Nanobody mutations at a fungal cytochrome b5-like domain

How can a binder grip a surface where acidic and polar groups, which hold water well, mingle with nonpolar side chains? That is the problem posed by this site on a cytochrome b5-like heme/steroid binding domain-containing protein from Fungi incertae sedis. All structures and outcomes here are computed rather than measured, so real binding may differ.

Target sequence: MGEYTAAEVAKHNKEDDCWVIVNGQVLDVTSFLPDHPGGKKAILLFAGKDATEEFNMLHKPDVVEKYAPESIIGTLKN

Starting nanobody: QVQLVESGGGLVQPGRSLRLSCAASGRSISHLIMAWYRQAPGKQRELVASINSVSYARYADSVKGRFTISRDNGKNTVYLQMNSLKPEDTAVYYCNVRFHDYWGQGTQVTVSS

Folding the sequences together gives this model.
């Protein structure tokens, strides 16, 4: 899998091309948006951005690996 | 809305290979997670393989090392190369967009002597 800068992630900020950063991982959540129990708008607020704090307030640490591991496309790099 | 059409199924002897194709239309699959599922008679549908938008693949343990999922975004198509086929692989194989209710009609794969 790849390594991405925050600037690269920021380009993917639309409903049909939506990446987020969670705990240093880069997720392409485009396919996942309609299946998110909290609704797609909650994720879209963070499209192209770091959602770590908001994610961790609402989810256990293993939720991505357990329910949407395919959304992981790589890691954030400096 | 996405339409998916599977092809490439058939009757083959154990140990042989088949290549399934899934042609998508209505939407580009380039940002989508694509998957193959299979369902044998009397069994629940199971995930066989998935491939994400950066072409990273995941496989069920029962097919690892034998099956390869791939994508050609330019042709809007997903493939499943199935090598070393076993009778246990007999099923209807379905293409799917992960996390969506978009399914093809399925293609029958039968592995028998």

Numbering is sequential along each chain, not by an antibody scheme. Residues belong to the nanobody unless marked as the target's. Each mutant is made from and compared with the reference, the best design so far, initially the starting nanobody.

1. Problem: What does p.His31Lys/p.His100Gln do? Solution: Predicted affinity is higher, and this mutant becomes the reference. In CDR1, His31 rests against target Asp17 and Thr30; Lys31 gives up the threonine but forms a salt bridge with the aspartate. In CDR3, Gln100 keeps the histidine's hydrogen bond to the target Ser31 backbone and its contact with target Pro34. Arg58 also gains contact with target Glu70. The charge pair may help, but neither mutation is tested alone.

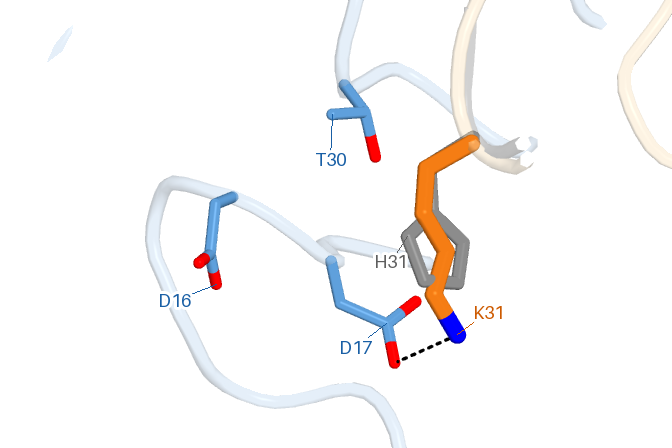
Close-up of p.His31Lys, with the old side chain gray, the new one orange, and target Asp16, Asp17 and Thr30 blue. Throughout, dashed lines are the polar contacts of just the one model drawn; the discussion ignores those that don't recur across predictions.

2. Problem: How does p.Arg58Ile/p.Phe99Gln fare? Solution: It is far less likely to bind, by the model. In the reference, Arg58 of CDR2 lies against target Pro69 and Glu70, and Phe99 of CDR3 against target Ser31, Phe32 and Ala68. The mutant cannot be placed reliably, so lost aromatic packing is only a possible cause.

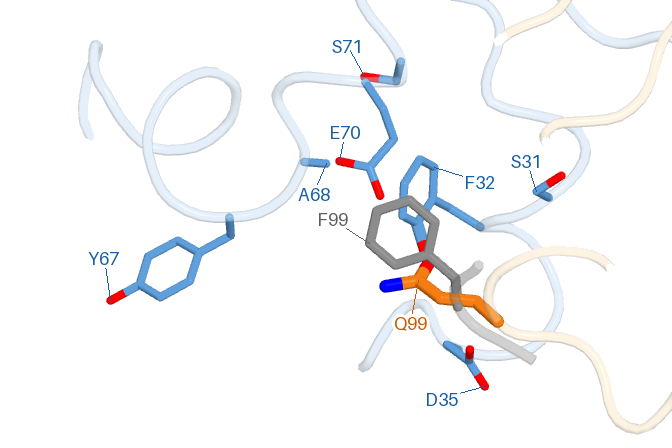
Mutation p.Phe99Gln with target Ser31, Phe32 and Ala68.

3. Problem: What follows from p.Leu32Phe/p.Arg58Asn? Solution: The pair is predicted to weaken binding greatly. Leu32 of CDR1 only grazes target Ser31, whereas Arg58 meets target Pro69 and Glu70. No dependable complex emerges. The shorter, neutral asparagine may lose those contacts, or phenylalanine may crowd its loop.

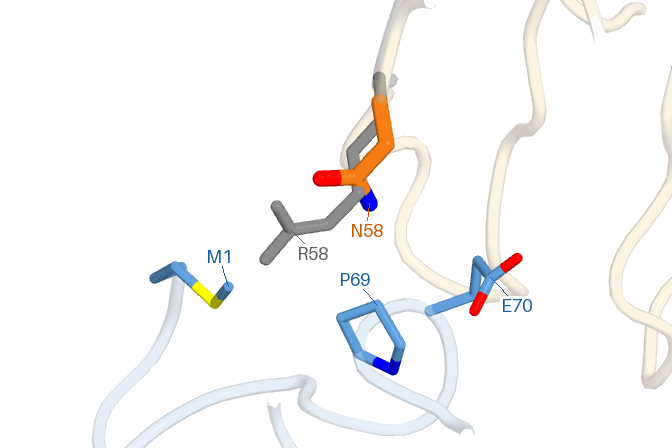
Mutation p.Arg58Asn with target Met1, Pro69 and Glu70.

4. Problem: What is the effect of p.Tyr56Phe/p.Phe99Pro? Solution: It is computed to be highly unfavorable. Tyr56 of CDR2, which touches target Met1, loses only a hydroxyl. Proline removes the aromatic ring beside target Phe32 and constrains the CDR3 backbone, making it the likelier cause, though the mutant's placement is uncertain.

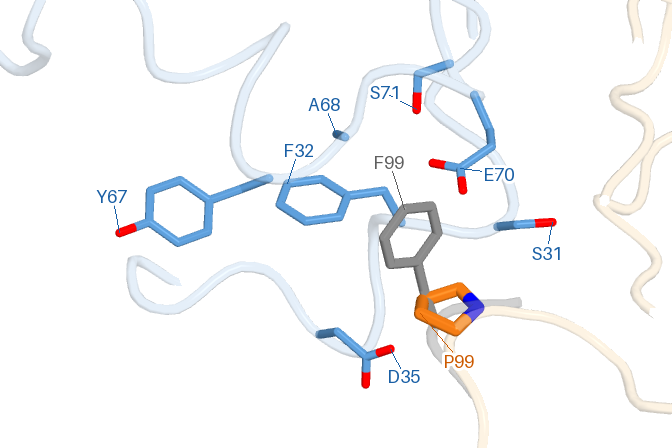
Mutation p.Phe99Pro with target Ser31, Phe32 and Ala68.

5. Problem: How does p.Lys31His/p.Tyr56Ile fare? Solution: It is predicted to strengthen binding and becomes the reference, carrying Gln100 forward. The restored His31 hydrogen-bonds to target Asp17 in place of the salt bridge. Ile56 keeps the tyrosine's contact with target Met1 and adds target Ile73, suggesting that a branched aliphatic side chain suits this nonpolar patch, although the two effects are not separated.

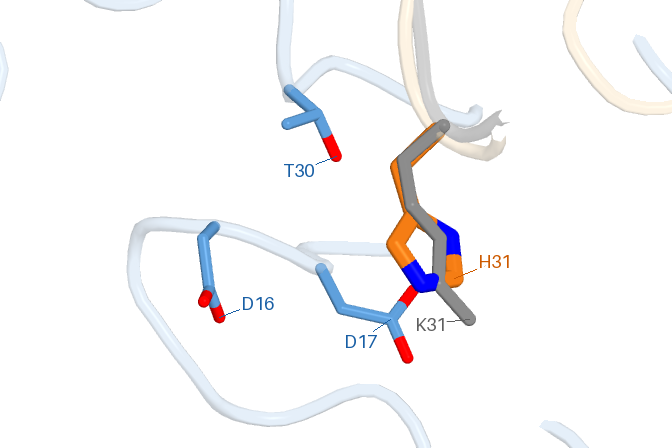
Mutation p.Lys31His with target Asp16, Asp17 and Thr30.

6. Problem: What does p.Phe99Val/p.Gln100Glu do? Solution: Predicted affinity is much lower. Phe99 now spans target Ser31, Phe32, Asp35 and Ala68, but valine reaches only the aspartate. Glu100 loses the glutamine's hold on target Ser31 and Pro34, perhaps repelled by the acidic surface. A new hydrogen bond from Ser50 to target Glu70 evidently does not compensate.

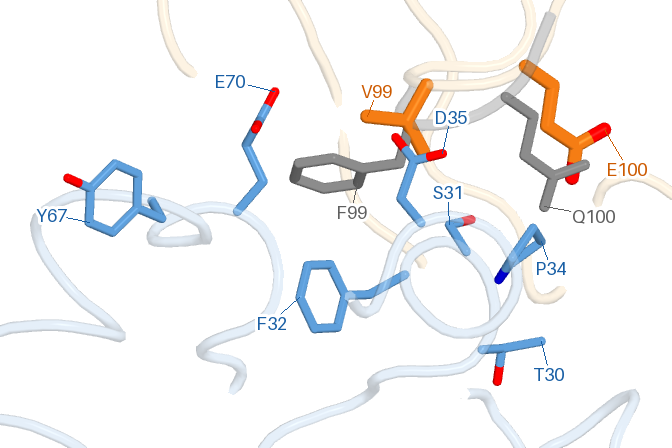
Mutations p.Phe99Val/p.Gln100Glu with target Ser31, Phe32, Pro34 and Asp35.

7. Problem: What happens with p.Ile33Tyr/p.Ile56Leu? Solution: The pair is predicted to be very harmful. In CDR1, Tyr33 retains the isoleucine's contacts with target Ser31 and Glu70, touches target Ser71 and hydrogen-bonds to the target Asp28 backbone. However, Leu56 loses target Ile73, Arg58 loses target Glu70, and Phe99 loses target Ser31. The bulky ring may win its contacts by displacing its neighbors.

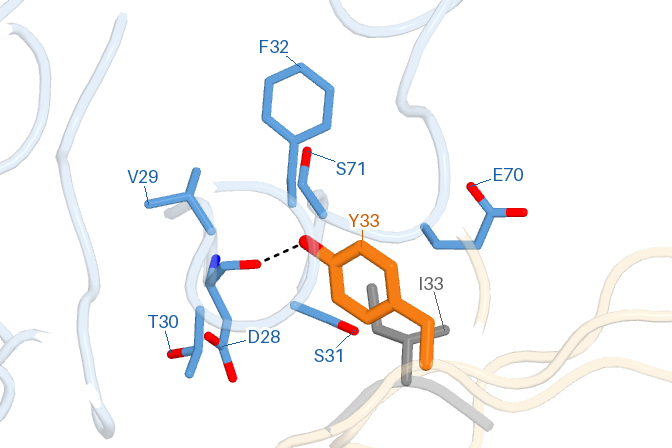
Mutation p.Ile33Tyr with target Asp28, Ser31, Glu70 and Ser71.

8. Problem: How does p.Arg27Lys/p.Arg98Pro compare with the reference? Solution: By the model, it is much less likely to bind. Arg27 of CDR1 only brushes target Asp16 and Thr30, and lysine makes no lasting contact. In CDR3, Arg98 forms a salt bridge with target Glu70, while Pro98 merely grazes target Ser31. Losing that charge pair probably matters more, and proline may also distort the loop.

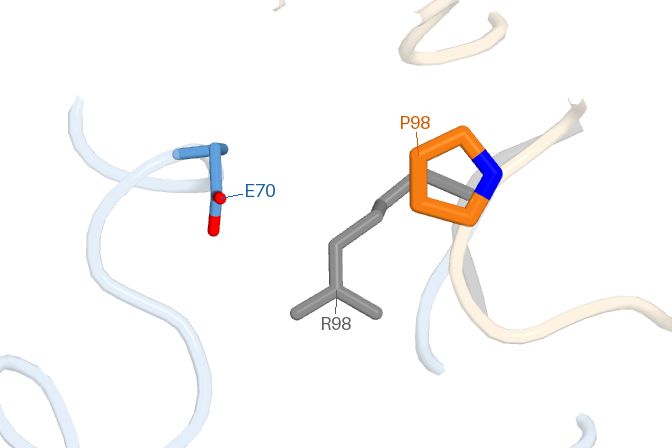
Mutation p.Arg98Pro with target Glu70.

9. Problem: What follows from p.Ile56Arg/p.Phe99Tyr? Solution: Predicted affinity is lower. Arg56 keeps target Met1 but loses target Ile73. Tyr99 preserves most of the ring's packing, trades target Asp35 for target Glu70, and hydrogen-bonds to that glutamate and the target Tyr67 backbone. These bonds may not repay the cost of dehydrating polar groups and losing nonpolar contact.

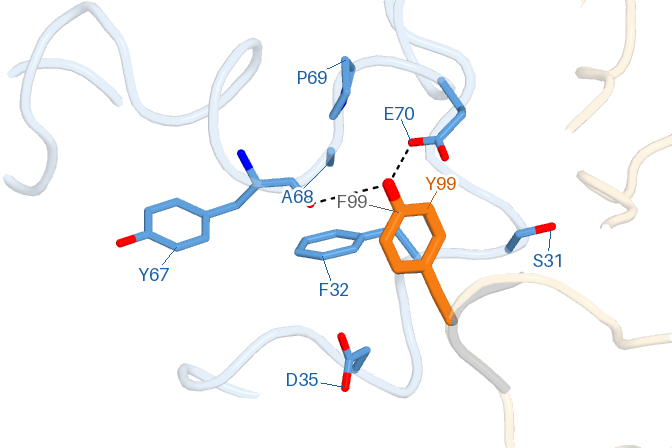
Mutation p.Phe99Tyr with target Phe32, Tyr67 and Glu70.

10. Problem: What is the effect of p.Asn52Tyr/p.Ser53Arg? Solution: It is computed to be strongly unfavorable. In the reference's CDR2, Asn52 hydrogen-bonds to the backbone of target Glu70 and Ile72, and Ser53 to target Asp28. The mutant has no trustworthy bound arrangement. Its large side chains probably do not fit where small ones bond at close range.

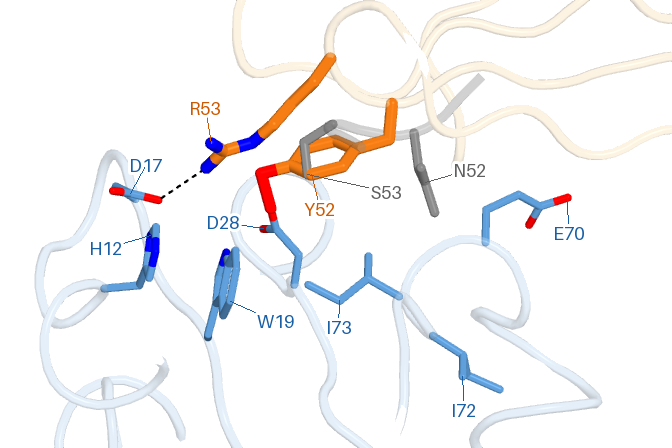
Mutations p.Asn52Tyr/p.Ser53Arg with target Asp28, Glu70 and Ile72.

11. Problem: What does p.Leu32Asp/p.Phe99Trp do? Solution: It is predicted to weaken binding. Asp32, like leucine, hardly reaches target Ser31, and Trp99 meets the same target residues as phenylalanine. Neighboring Gln100, however, loses its bond to target Ser31 and its contact with target Pro34. The larger ring may shift CDR3, though the added negative charge could also contribute.

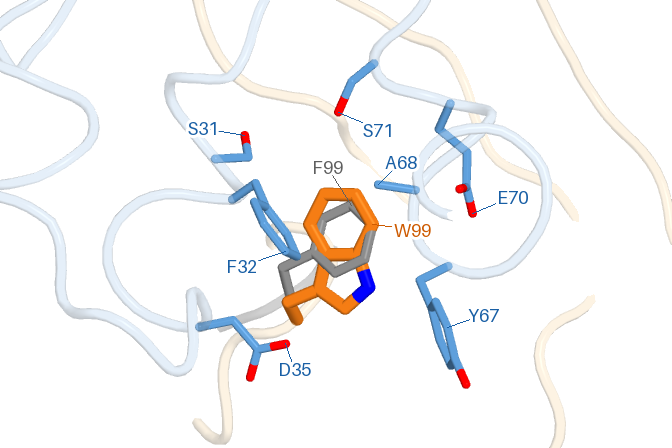
Mutation p.Phe99Trp with target Ser31, Phe32, Asp35 and Ala68.

12. Problem: How does p.Ile56Arg/p.Phe99Ile fare? Solution: Predicted affinity is far lower. The reference's contacts from Ile56 to target Ile73 and from Phe99 to target Phe32 cannot be followed, because the mutant's docking is uncertain. Mutant 9 differs only in having Tyr99 and suffers less, which suggests a preference for an aromatic ring there.

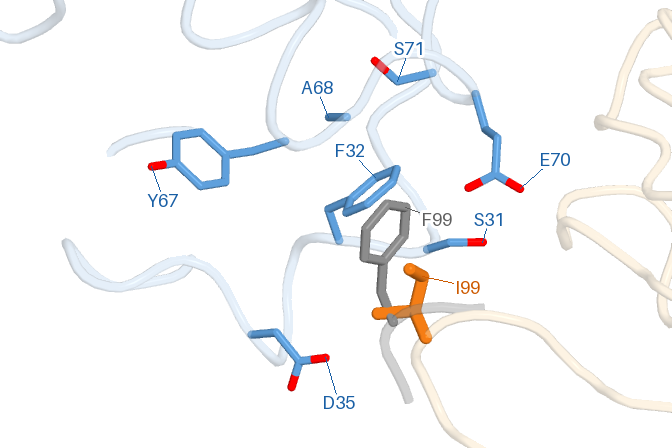
Mutation p.Phe99Ile with target Ser31, Phe32, Asp35 and Ala68.

13. Problem: What happens with p.Phe99Ile/p.Gln100Thr? Solution: This mutant is far less likely to bind, according to the model. The original pair covers target Ser31, Phe32, Pro34, Asp35 and Ala68, whereas the mutant yields no reliable complex. Adjacent beta-branched residues may lack the reach or alter the loop's shape.

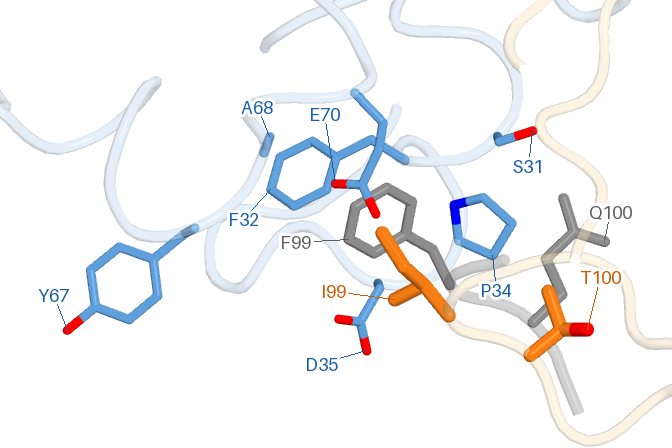
Mutations p.Phe99Ile/p.Gln100Thr with target Ser31, Phe32 and Pro34.

14. Problem: What follows from p.Arg27Glu/p.Val97Glu? Solution: The pair is predicted to be severely harmful. Glu27 loses the arginine's faint contacts with target Asp16 and Thr30. In CDR3, Glu97 hydrogen-bonds to target Ser31, which valine only skims, but Gln100 loses its bond to that residue's backbone. Both mutations make the nanobody more negative, plausibly a poor match for an acidic site.

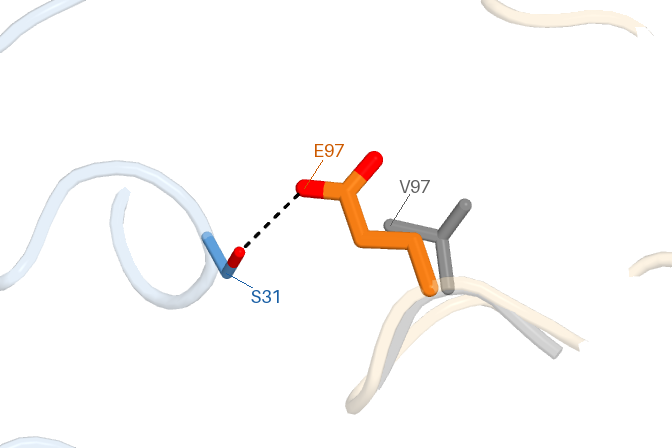
Mutation p.Val97Glu with target Ser31.

15. Problem: What is the effect of p.Ile33Leu/p.Phe99Ile? Solution: It is computed to be very unfavorable. Leu33 keeps the backbone hydrogen bond to target Ser31 but shifts its packing from that residue to target Phe32. Ile99 retains target Phe32 and Asp35 while losing target Ser31 and Ala68, and Arg58 loses target Glu70. Hydrophobicity apparently cannot substitute for shape.

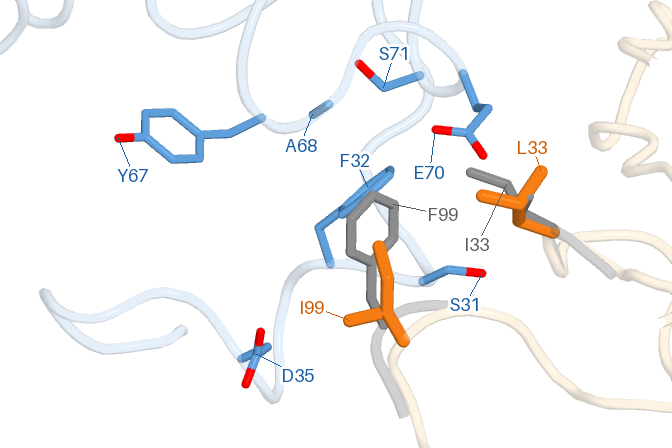
Mutations p.Ile33Leu/p.Phe99Ile with target Ser31, Phe32, Ala68 and Glu70.

16. Problem: What does p.Asn52Asp/p.Ile56Leu do? Solution: It is predicted to weaken binding sharply. Asp52 loses the asparagine's bonds to the backbone of target Glu70 and Ile72, probably because a carboxylate cannot donate hydrogen bonds. Leu56 again misses target Ile73. New contacts from Val54 to target Trp19 and from Arg58 to the target Pro69 backbone appear insufficient to compensate.

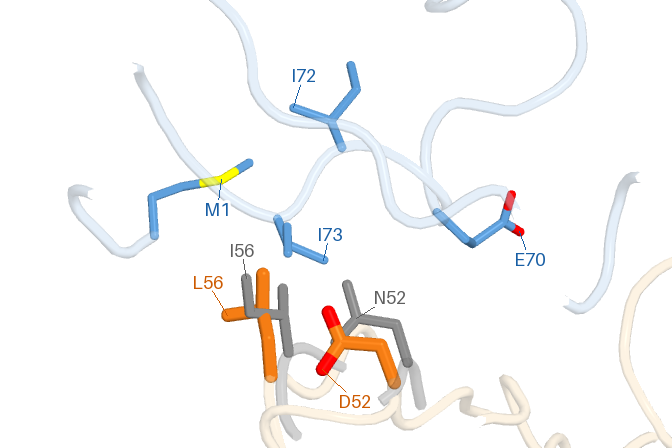
Mutations p.Asn52Asp/p.Ile56Leu with target Met1, Glu70, Ile72 and Ile73.

The best design overall is mutant 5. Because position 31 returns to histidine, it differs from the start only by p.Tyr56Ile/p.His100Gln. Its predicted affinity is much higher than the starting nanobody's, and its interface is modelled with confidence.

Final nanobody: QVQLVESGGGLVQPGRSLRLSCAASGRSISHLIMAWYRQAPGKQRELVASINSVSIARYADSVKGRFTISRDNGKNTVYLQMNSLKPEDTAVYYCNVRFQDYWGQGTQVTVSS

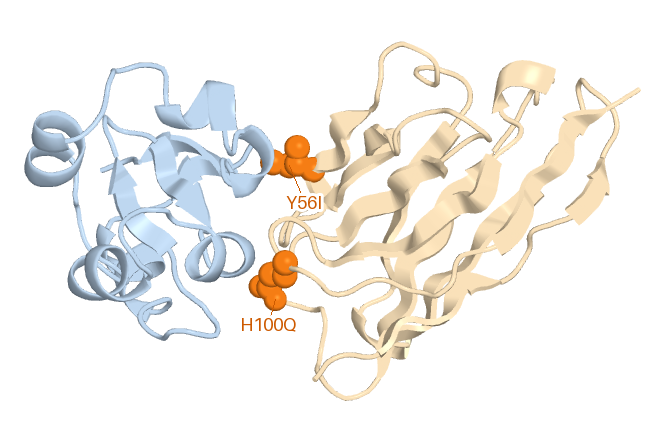
The final complex, with the target pale blue, the nanobody pale orange, and the changed side chains, Ile56 and Gln100, as orange spheres.

What does this target want from a binder? In CDR3, the predictions favor a positive Arg98 paired with target Glu70, an aromatic Phe99 against target Phe32 and its neighbors, and a neutral Gln100 bonded to the target Ser31 backbone. In CDR2, they favor small hydrogen-bond donors at Asn52 and Ser53, branched nonpolar Val54 and Ile56 against target Ile73, and the long Arg58 across target Pro69 and Glu70. In CDR1, they favor a polar partner for target Asp17 at position 31 and a compact Ile33 between target Ser31 and Glu70.

Since the mutations come in pairs, these preferences are inferences. The predictions argue against added negative charge, proline in CDR3, bulk at positions 33, 52 and 53, and replacing Phe99, especially with a nonaromatic residue. They also suggest that a new hydrogen bond is a poor trade when established contacts are lost with it.